Designing a helical minibinder against ribosomal protein uL18

A protein that binds RNA presents a binder with an awkward mixture of chemistry. Lysines and arginines favor water or an acidic partner, while the aromatic and aliphatic side chains among them favor burial. A binder has to cover the nonpolar patches without stranding a charge or a hydrogen-bonding group. The target here is the large ribosomal subunit protein uL18 from Helicobacter hepaticus, and the binder is a 90-residue protein with three helices.

Target sequence: MTDKVLKRKQLLKVKRKLRTRGKIFGRADKPRVSVFKSNKYFYAQAINDELGVTLASVDGKKLGLGNNKENAKQIANEFATSLKKAKITEVVFDRNGYLYHGVVAAFADTLRENGIKL

Starting binder: QSPREEFRILLRNIKRERSLTEEYMKVAEDLEFLRSIKRSLEFLLGIIEDLRESGEDDEDLREQRRIIRRLLRAVERRIRRAERRERRRQ

The two are predicted to dock like this:
Amino acid sequence: MTDKVLKRKQLLKVKRKLRTRGKIFGRADKPRVSVFKSNKYFYAQAINDELGVTLASVDGKKLGLGNNKENAKQIANEFATSLKKAKITEVVFDRNGYLYHGVVAAFADTLRENGIKL
Amino acid sequence: QSPREEFRILLRNIKRERSLTEEYMKVAEDLEFLRSIKRSLEFLLGIIEDLRESGEDDEDLREQRRIIRRLLRAVERRIRRAERRERRRQ
Repeated sequence: MTDKVLKRKQLLKVKRKLRTRGKIFGRADKPRVSVFKSNKYFYAQAINDELGVTLASVDGKKLGLGNNKENAKQIANEFATSLKKAKITEVVFDRNGYLYHGVVAAFADTLRENGIKL
Repeated sequence: QSPREEFRILLRNIKRERSLTEEYMKVAEDLEFLRSIKRSLEFLLGIIEDLRESGEDDEDLREQRRIIRRLLRAVERRIRRAERRERRRQ
């Protein structure tokens, strides 16, 4: 039995665990966008859950942009650029328990304005 | 949502992504896959450090920090091993 067979068995186990924990699952061609919001900053990742690989990310702190609606638009523009470089034009948006308004809505709406289908 | 509720949501999301990343780490052997795991852990640690700079002092937050730092040390060791294997094949 090869290492690839054992690795595949473990990946299937992880996939089953993901499906039982949540309803949102990202793929390479339609990754899961997961957002994180602190008092000061906003962050996001695009994740291929089949492989556990982050395909793109944006970090508002590294950009020097605080957590407000205007900056959320700039953060989303940067994230959309990264998504397009990875040839990603469609995502599954995971609000992660945040309400869809304010900074979160501004981020998501700006992704749509950049041509990202969500 | 109140600041307390948003902190709770953020911490839950950090815990969830850390747990998922930890599961993928168990099956990771490929160098690029290991490097992706490392980047994911560094991303989460960065958020935790932001929370600490903001004055958040929470037992669960401290625990997640300890777990992520342990996982980072482990994945770094595995990356070094994988890099040595790649060199030997040349």

All structures and binding effects described here come from computation, not from experiment.

In the starting model, the binder's first helix runs from the target loop around Tyr98, past target Phe36, to the target helix bearing Leu11, Val14 and Leu18. Its second helix lies across the target's β-strands. Each variant carries one or more swaps in the binder and is compared with the current lead, the best design up to that point.

1. The swaps L10V and I47V leave the predicted hold on the target far looser than that of the starting design. In the lead, Leu10 of helix 1 rests against target Phe36 and Ser38, while Ile47 of helix 2 meets target Phe36 and Tyr43. The variant cannot be placed reliably on the target. Each valine is a carbon shorter than the residue it replaces, so the pair may leave Phe36 poorly covered, although their effects cannot be separated.

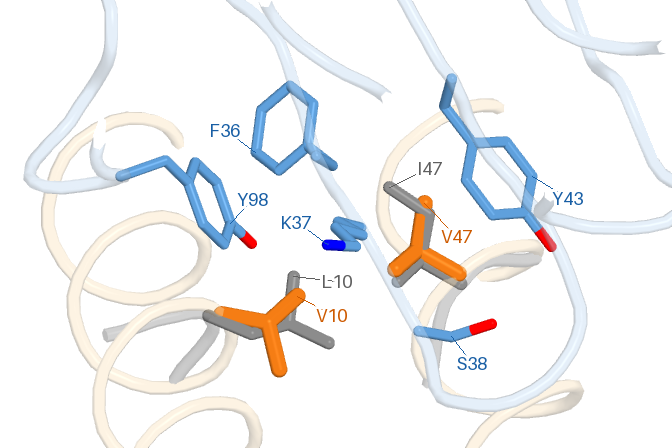
The L10V and I47V swaps near target Phe36, Ser38 and Tyr43, with old side chains in gray, new ones in orange and target residues in blue. Dashes in these pictures mark polar contacts in a single prediction; a bond that most other predictions lack is treated as absent in the text.

2. Versus the current lead, the Q1N, F43I variant is probably a much weaker binder. Binder Gln1 hydrogen-bonds to the backbone of target Gly97 and touches Leu99. Binder Phe43, in helix 2, spreads across target Phe36, Tyr43, Ala44, Gln45 and Ser57. No dependable complex emerges for the variant. Isoleucine lacks the broad, flat face of a ring, a plausible cause, but the shorter reach of asparagine may also contribute.

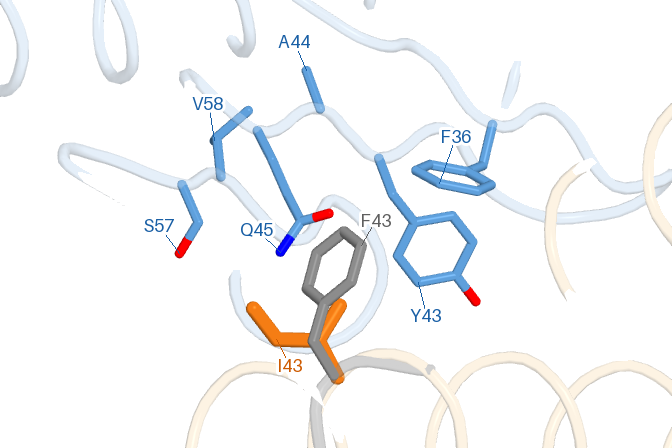
F43I beside target Phe36, Tyr43 and Gln45, with the variant laid onto the earlier design's pose.

3. The computed effect of L44I with S54A is strongly negative for binding. Both sit in helix 2, where Leu44 leans on target Phe36 and Ser54 only grazes target Lys40. The variant's placement is again uncertain. Isoleucine has the same atoms as leucine but branches closer to the backbone, which may suit both the helix and the neighboring ring less well. The lost serine hydroxyl cannot be ruled out.

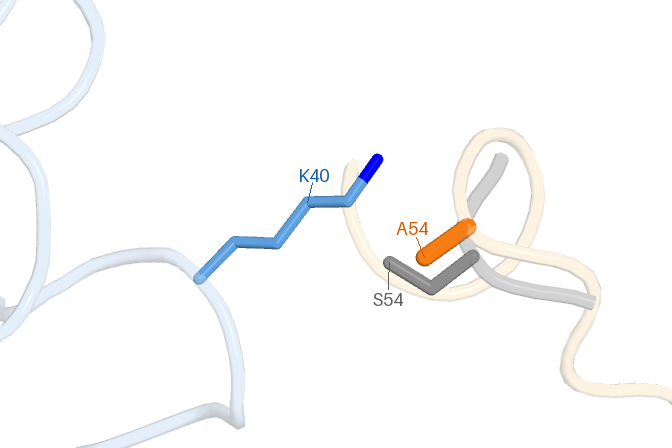
The S54A swap near target Lys40.

4. R89A leaves the modelled grip far looser than that of the current lead. This position lies at the end of helix 3, and neither arginine nor alanine makes a lasting contact with the target. The contacts do not explain the result.

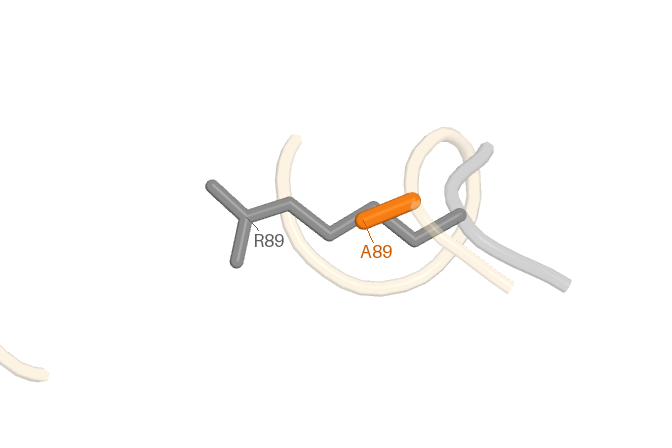
The R89A swap, with no target residue close enough to be drawn.

5. Versus the current lead, the F7S, L20R variant is probably the stronger binder. Both swaps are in helix 1. Arg20 keeps the contact that leucine made with target Leu18 and adds a salt bridge to target Asp49, despite coming near the like charge of target Arg32. Arginine can serve such a mixed site because it has a hydrocarbon stem and a charged tip. Position 7 makes no steady contact before or after, but binder Gln1 and Glu6 now touch target Tyr98, and Gln1 bonds to the backbone of target Leu99. Either swap could account for the gain, and both pass into the new lead.

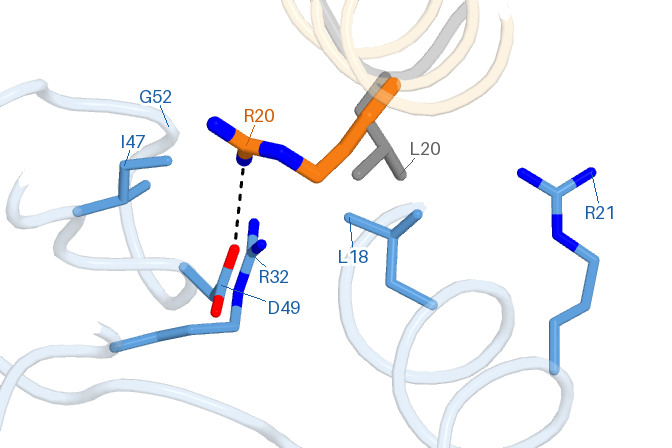
The L20R swap among target Leu18, Arg32 and Asp49.

6. The computed effect of S40D is strongly negative for binding. Binder Ser40, in helix 2, hydrogen-bonds to target Thr54, and aspartate keeps that bond. The contacts alone therefore give no reason for the loss. One inference is that the spot needs a small, neutral group, since a carboxylate is bulkier and costs much more to remove from water.

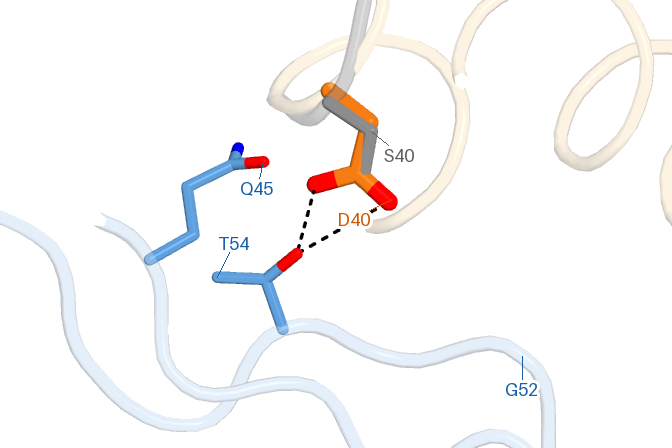
The S40D swap near target Gln45 and Thr54.

7. E29H leaves the predicted hold about as it was. Position 29 is in the loop after helix 1, and histidine lies against target Lys7 just as glutamate did. Binder Phe43 also picks up a contact with target Ala44. The glutamate was not forming a salt bridge, which may be why its charge is dispensable. The lead keeps Glu29.

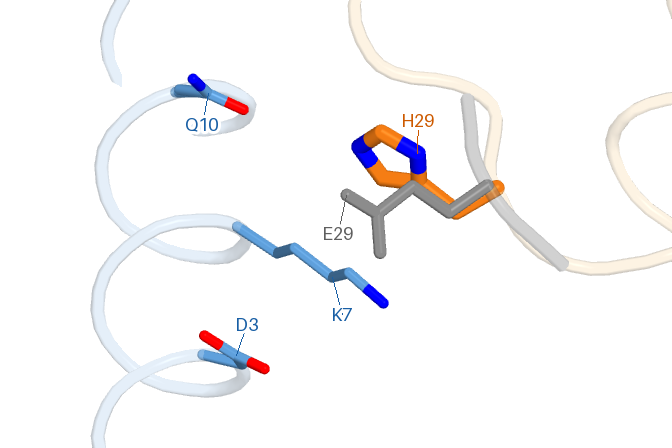
The E29H swap near target Asp3, Lys7 and Gln10.

8. Versus the current lead, the E6K, L44K, L51I variant is probably the weaker binder. Binder Glu6 had formed a salt bridge with target Lys37 and touched Tyr98, whereas lysine only brushes Lys37. Binder Lys44 gives up leucine's contact with target Phe36 and merely skims Gln45, and Ile51 loses a faint contact with target Ser38. Binder Ser40 no longer bonds to target Thr54, and Gln1 loses its recent gains. New contacts elsewhere, including a hydrogen bond from binder Glu17 to target Ser34, do not compensate. Adding positive charge against a basic surface is a likely cost.

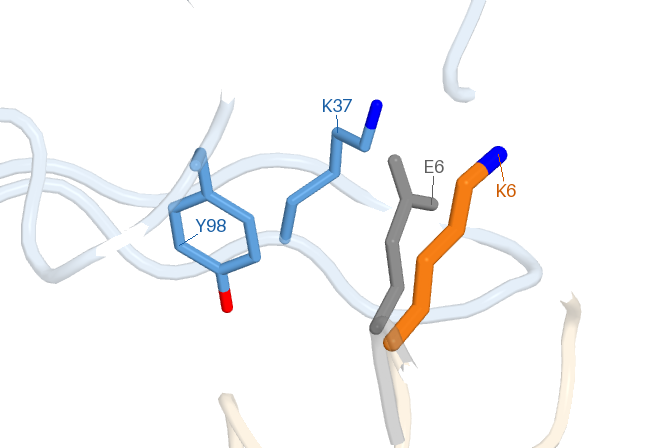
The E6K swap beside target Lys37 and Tyr98.

9. The computed effect of V27G, S40E and S54N together is strongly negative for binding. In the lead, Val27 near the end of helix 1 nestles against target Gln10 and Leu11, Ser40 bonds to target Thr54, and Ser54 touches target Lys40. The variant finds no convincing position. Glycine removes the side chain and tends to destabilize helices, while glutamate puts a charge where aspartate already fared badly. Either could be enough, and the part played by asparagine is unknown.

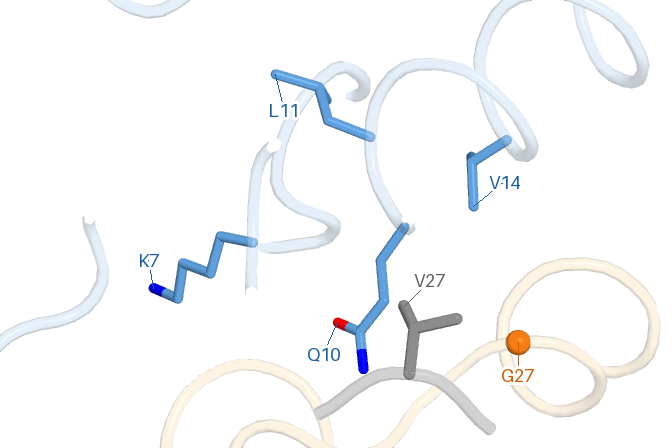
The V27G swap facing target Gln10, Leu11 and Val14.

10. L10T leaves the predicted hold on the target tighter than that of the current lead. Leucine's contacts with target Phe36 and Ser38 give way to hydrogen bonds from threonine to the backbone of target Lys37 and to Tyr98. In helix 2, Asp50 trades its salt bridge with target Lys61 for a hydrogen bond to target Ser38, which binder Leu51 now also touches. Threonine has nearly the shape of the valine in variant 1, but carries a hydroxyl. That suggests this site rewards a polar partner, although the valine was never tested alone. This single swap earns the credit, and Thr10 joins the lead.

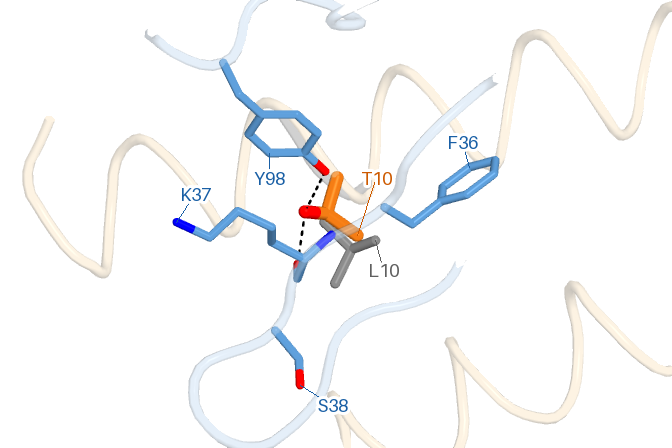
The L10T swap among target Phe36, Lys37, Ser38 and Tyr98.

11. Versus the current lead, the I9F, N13K variant is probably the weaker binder. Phenylalanine lies against target Gly97 and Tyr98, as isoleucine did. Binder Asn13 had touched target Phe36 and Asn96 and bonded to the Asn96 backbone. Lysine instead bonds to target Ser34 and the Val35 backbone, lying along Phe36 and Tyr98. Meanwhile binder Arg12 loses its bond to target Asn96, and Arg20 its salt bridge to target Asp49. A long, charged side chain may crowd position 13 in spite of its new hydrogen bonds, though the larger ring could share the blame.

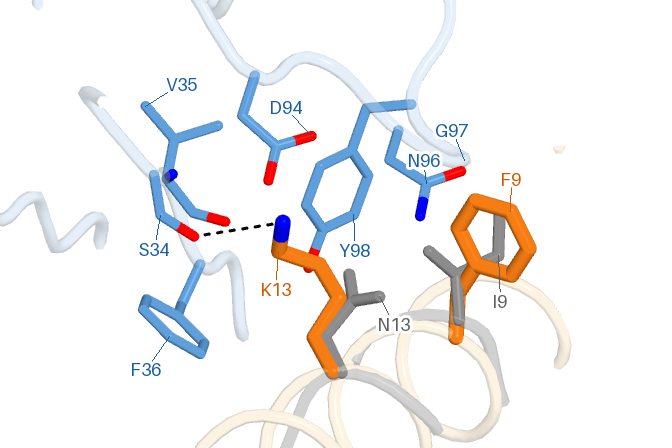
The N13K and I9F swaps near target Ser34, Phe36, Asn96 and Tyr98.

12. The computed effect of E23L, S36H and F43L is strongly negative for binding. Leu23 in helix 1 exchanges a salt bridge with target Lys17 for contact with target Val14. His36 in helix 2 keeps serine's bond to the backbone of target Thr54 and touches Val53. Binder Leu43 reaches target Gln45 and Asp59 but leaves Phe36, Tyr43, Ala44 and Ser57. That retreat from the aromatic patch is the most conspicuous change, though the lost charge pair may matter too.

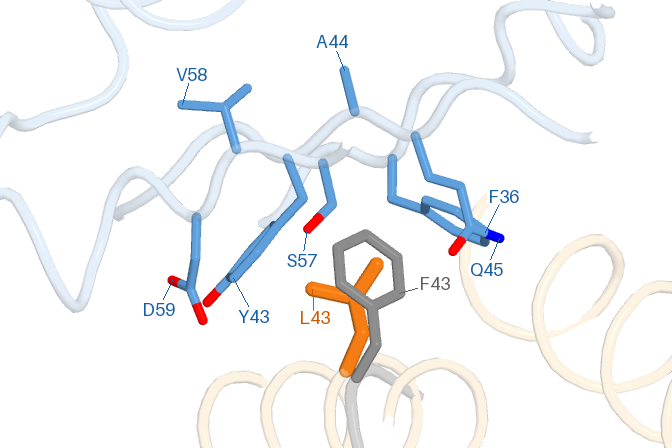
The F43L swap over target Phe36, Tyr43, Gln45 and Asp59.

13. R12I with L51N leaves the modelled grip far looser. Isoleucine cannot replace the hydrogen bond from binder Arg12 to the backbone of target Asn96, and it makes no steady contact. Binder Asn51 still touches target Ser38. Binder Phe33 and Phe43 lose contact with target Val53 and Ala44, respectively. Asparagine is a poorer helix former than leucine and may unsettle helix 2, but neither swap is isolated.

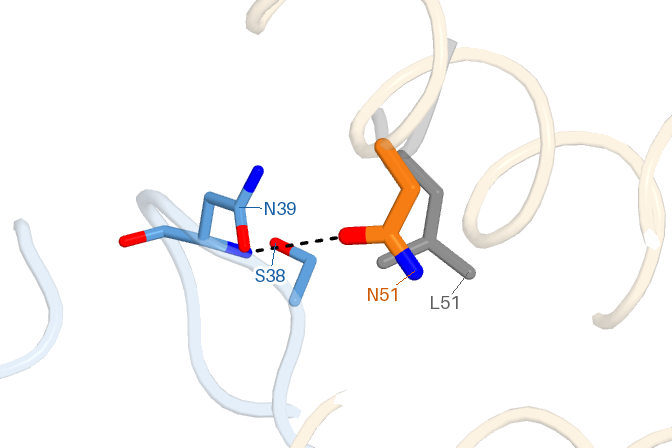
The L51N swap beside target Ser38 and Asn39.

14. Versus the current lead, the Y24H, F43Q variant is probably a much weaker binder. Binder Tyr24, in helix 1, fits between the target helix (Leu11, Val14 and Leu18) and the target segment from Glu50 to Gly52, and it bonds to the Asp49 backbone. Binder Phe43 covers the strand surface around target Phe36. With smaller, more polar residues in both places, the model yields no trustworthy complex. Probably too much buried nonpolar surface is lost.

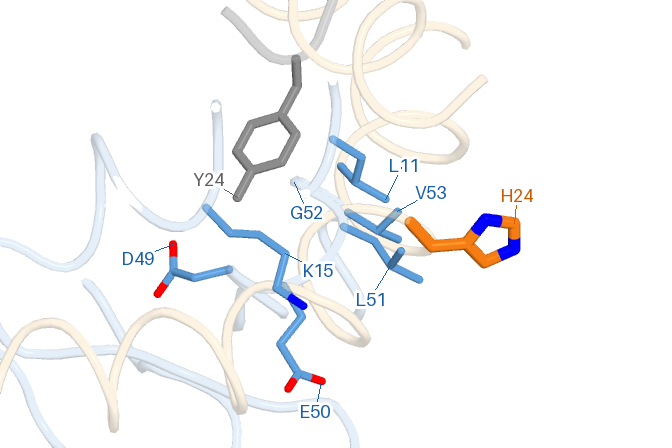
Y24H near target Leu11, Asp49 and Leu51, with the variant laid onto the earlier design's pose.

15. The computed effect of E17G, S40V and I47M is strongly negative for binding. In the lead, binder Glu17 pairs with target Arg32 and touches Phe36, Ser40 bonds to target Thr54, and Ile47 meets target Phe36 and Tyr43. The variant's position is unresolved. Glycine cannot form the salt bridge, valine has no hydroxyl, and methionine is more flexible than isoleucine, so each swap has a plausible cost.

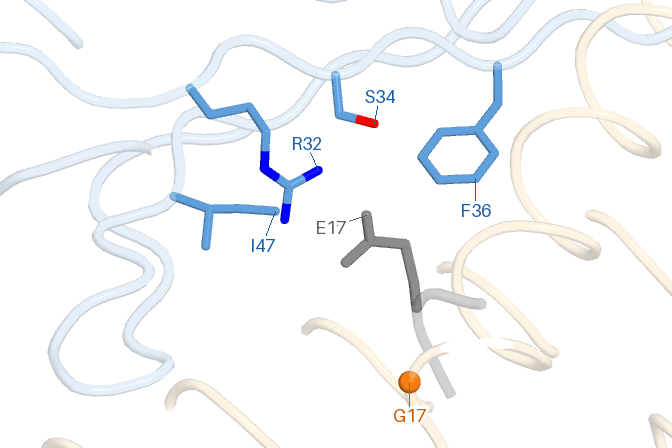
E17G near target Arg32, Ser34 and Phe36, with the variant laid onto the earlier design's pose.

16. Together, I9F, S40Y and F43V leave the predicted hold far looser. No reliable arrangement of the two proteins is found. Tyrosine adds a large ring where serine bonded to target Thr54, and valine removes the ring beside target Phe36 and Tyr43. Both echo earlier losses at these positions. The effect of I9F, next to target Gly97 and Tyr98, remains entangled with theirs.

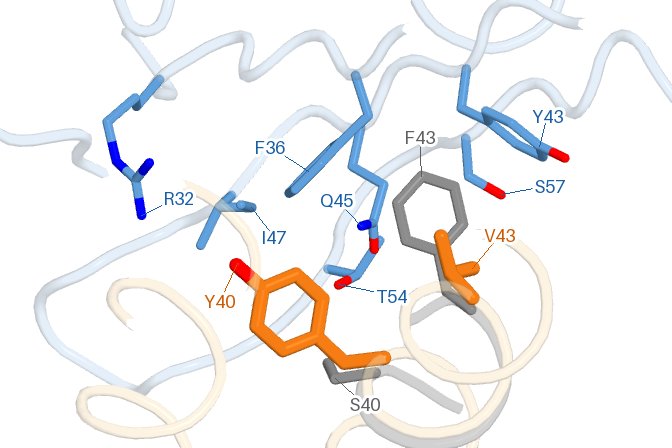
The F43V and S40Y swaps near target Phe36, Tyr43, Gln45 and Thr54.

17. Versus the current lead, the E53D variant is probably an equally good binder. Aspartate, in helix 2, preserves glutamate's salt bridge with target Lys61. The flexible lysine can presumably accommodate the shorter acid. The lead keeps Glu53.

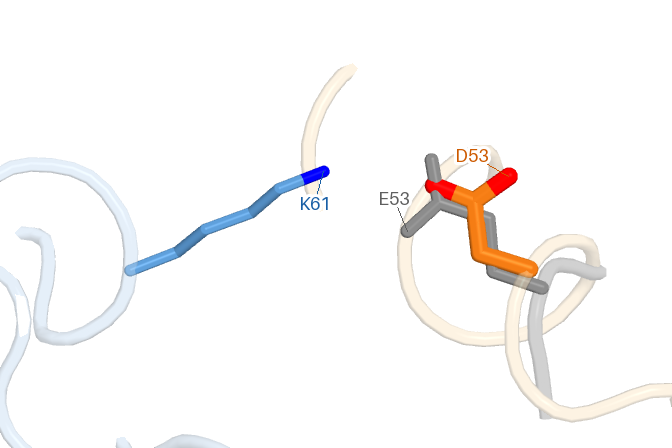
The E53D swap opposite target Lys61.

18. The computed effect of N13A, E23D and F33I is positive for binding. Ala13 still touches target Phe36 and Asn96, though it cannot make asparagine's hydrogen bond. Asp23 retains the salt bridge with target Lys17 and adds contact with Val14. In helix 2, Ile33 only brushes target Leu51 and Val53, against which phenylalanine had rested. Binder Arg12 and Arg20 lose their polar links to target Asn96 and Asp49, so the contacts do not readily explain the gain. Small, helix-favoring alanine may seat helix 1 better, consistent with the poorer result for lysine, but no swap can be credited alone. All three enter the lead.

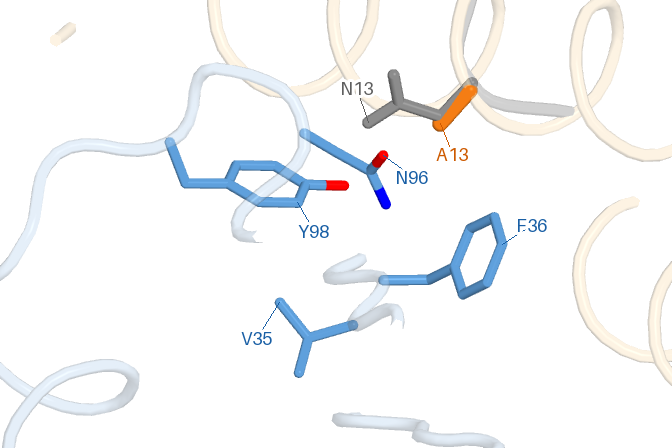
The N13A swap near target Phe36, Asn96 and Tyr98.

19. I9Y, R16Q and E29Q leave the predicted hold about as it was. Tyr9 keeps isoleucine's contacts with target Gly97 and Tyr98, Gln29 still lies against target Lys7, and binder Glu6 regains contact with Tyr98. Gln16 loses arginine's salt bridge to target Asp94 and hydrogen bond to Asn96, but also escapes the like charge of target Arg32. These effects may cancel. None of the swaps is kept.

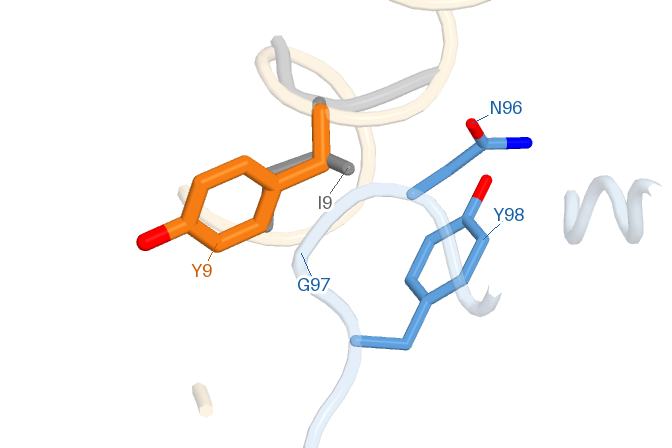
The I9Y swap beside target Asn96, Gly97 and Tyr98.

The best design overall is variant 18, which carries F7S, L10T, N13A, L20R, E23D and F33I. It is predicted to bind far better than the starting design, and its interface is modelled with confidence.

Final binder: QSPREESRITLRAIKRERSRTEDYMKVAEDLEILRSIKRSLEFLLGIIEDLRESGEDDEDLREQRRIIRRLLRAVERRIRRAERRERRRQ

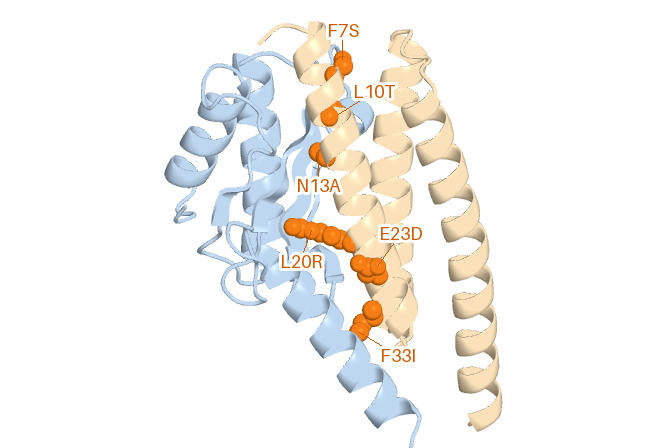
The whole final complex, with the target in pale blue, the binder in pale orange and side chains that differ from the start as orange spheres.

The predictions favor a binder that surrounds target Phe36 and Tyr43 with nonpolar side chains: an aromatic ring at binder position 43, supported by Leu44 and Ile47. Binder Tyr24 and Val27 form a second anchor against the target helix. Every variant that altered these residues fared worse, although each carried other swaps too.

The clearest single-swap evidence favors small hydroxyl-bearing residues at two binder positions: threonine at 10, for the target's Lys37 backbone and Tyr98, and serine at 40, for target Thr54. The best design also has a small residue at 13 and arginine at 20. Its acids at 6, 17, 23 and 53 face target Lys37, Arg32, Lys17 and Lys61, and either acid serves at 53. Binder position 29 appears tolerant, as perhaps does 9.

The predictions disfavor charge or bulk at binder position 40, loss of the ring at 43, added lysines facing this basic surface, and glycine in helix 1, though only the charge at 40 was tested alone. They also caution against assuming that a residue outside the interface is free to change, as binder Arg89 shows.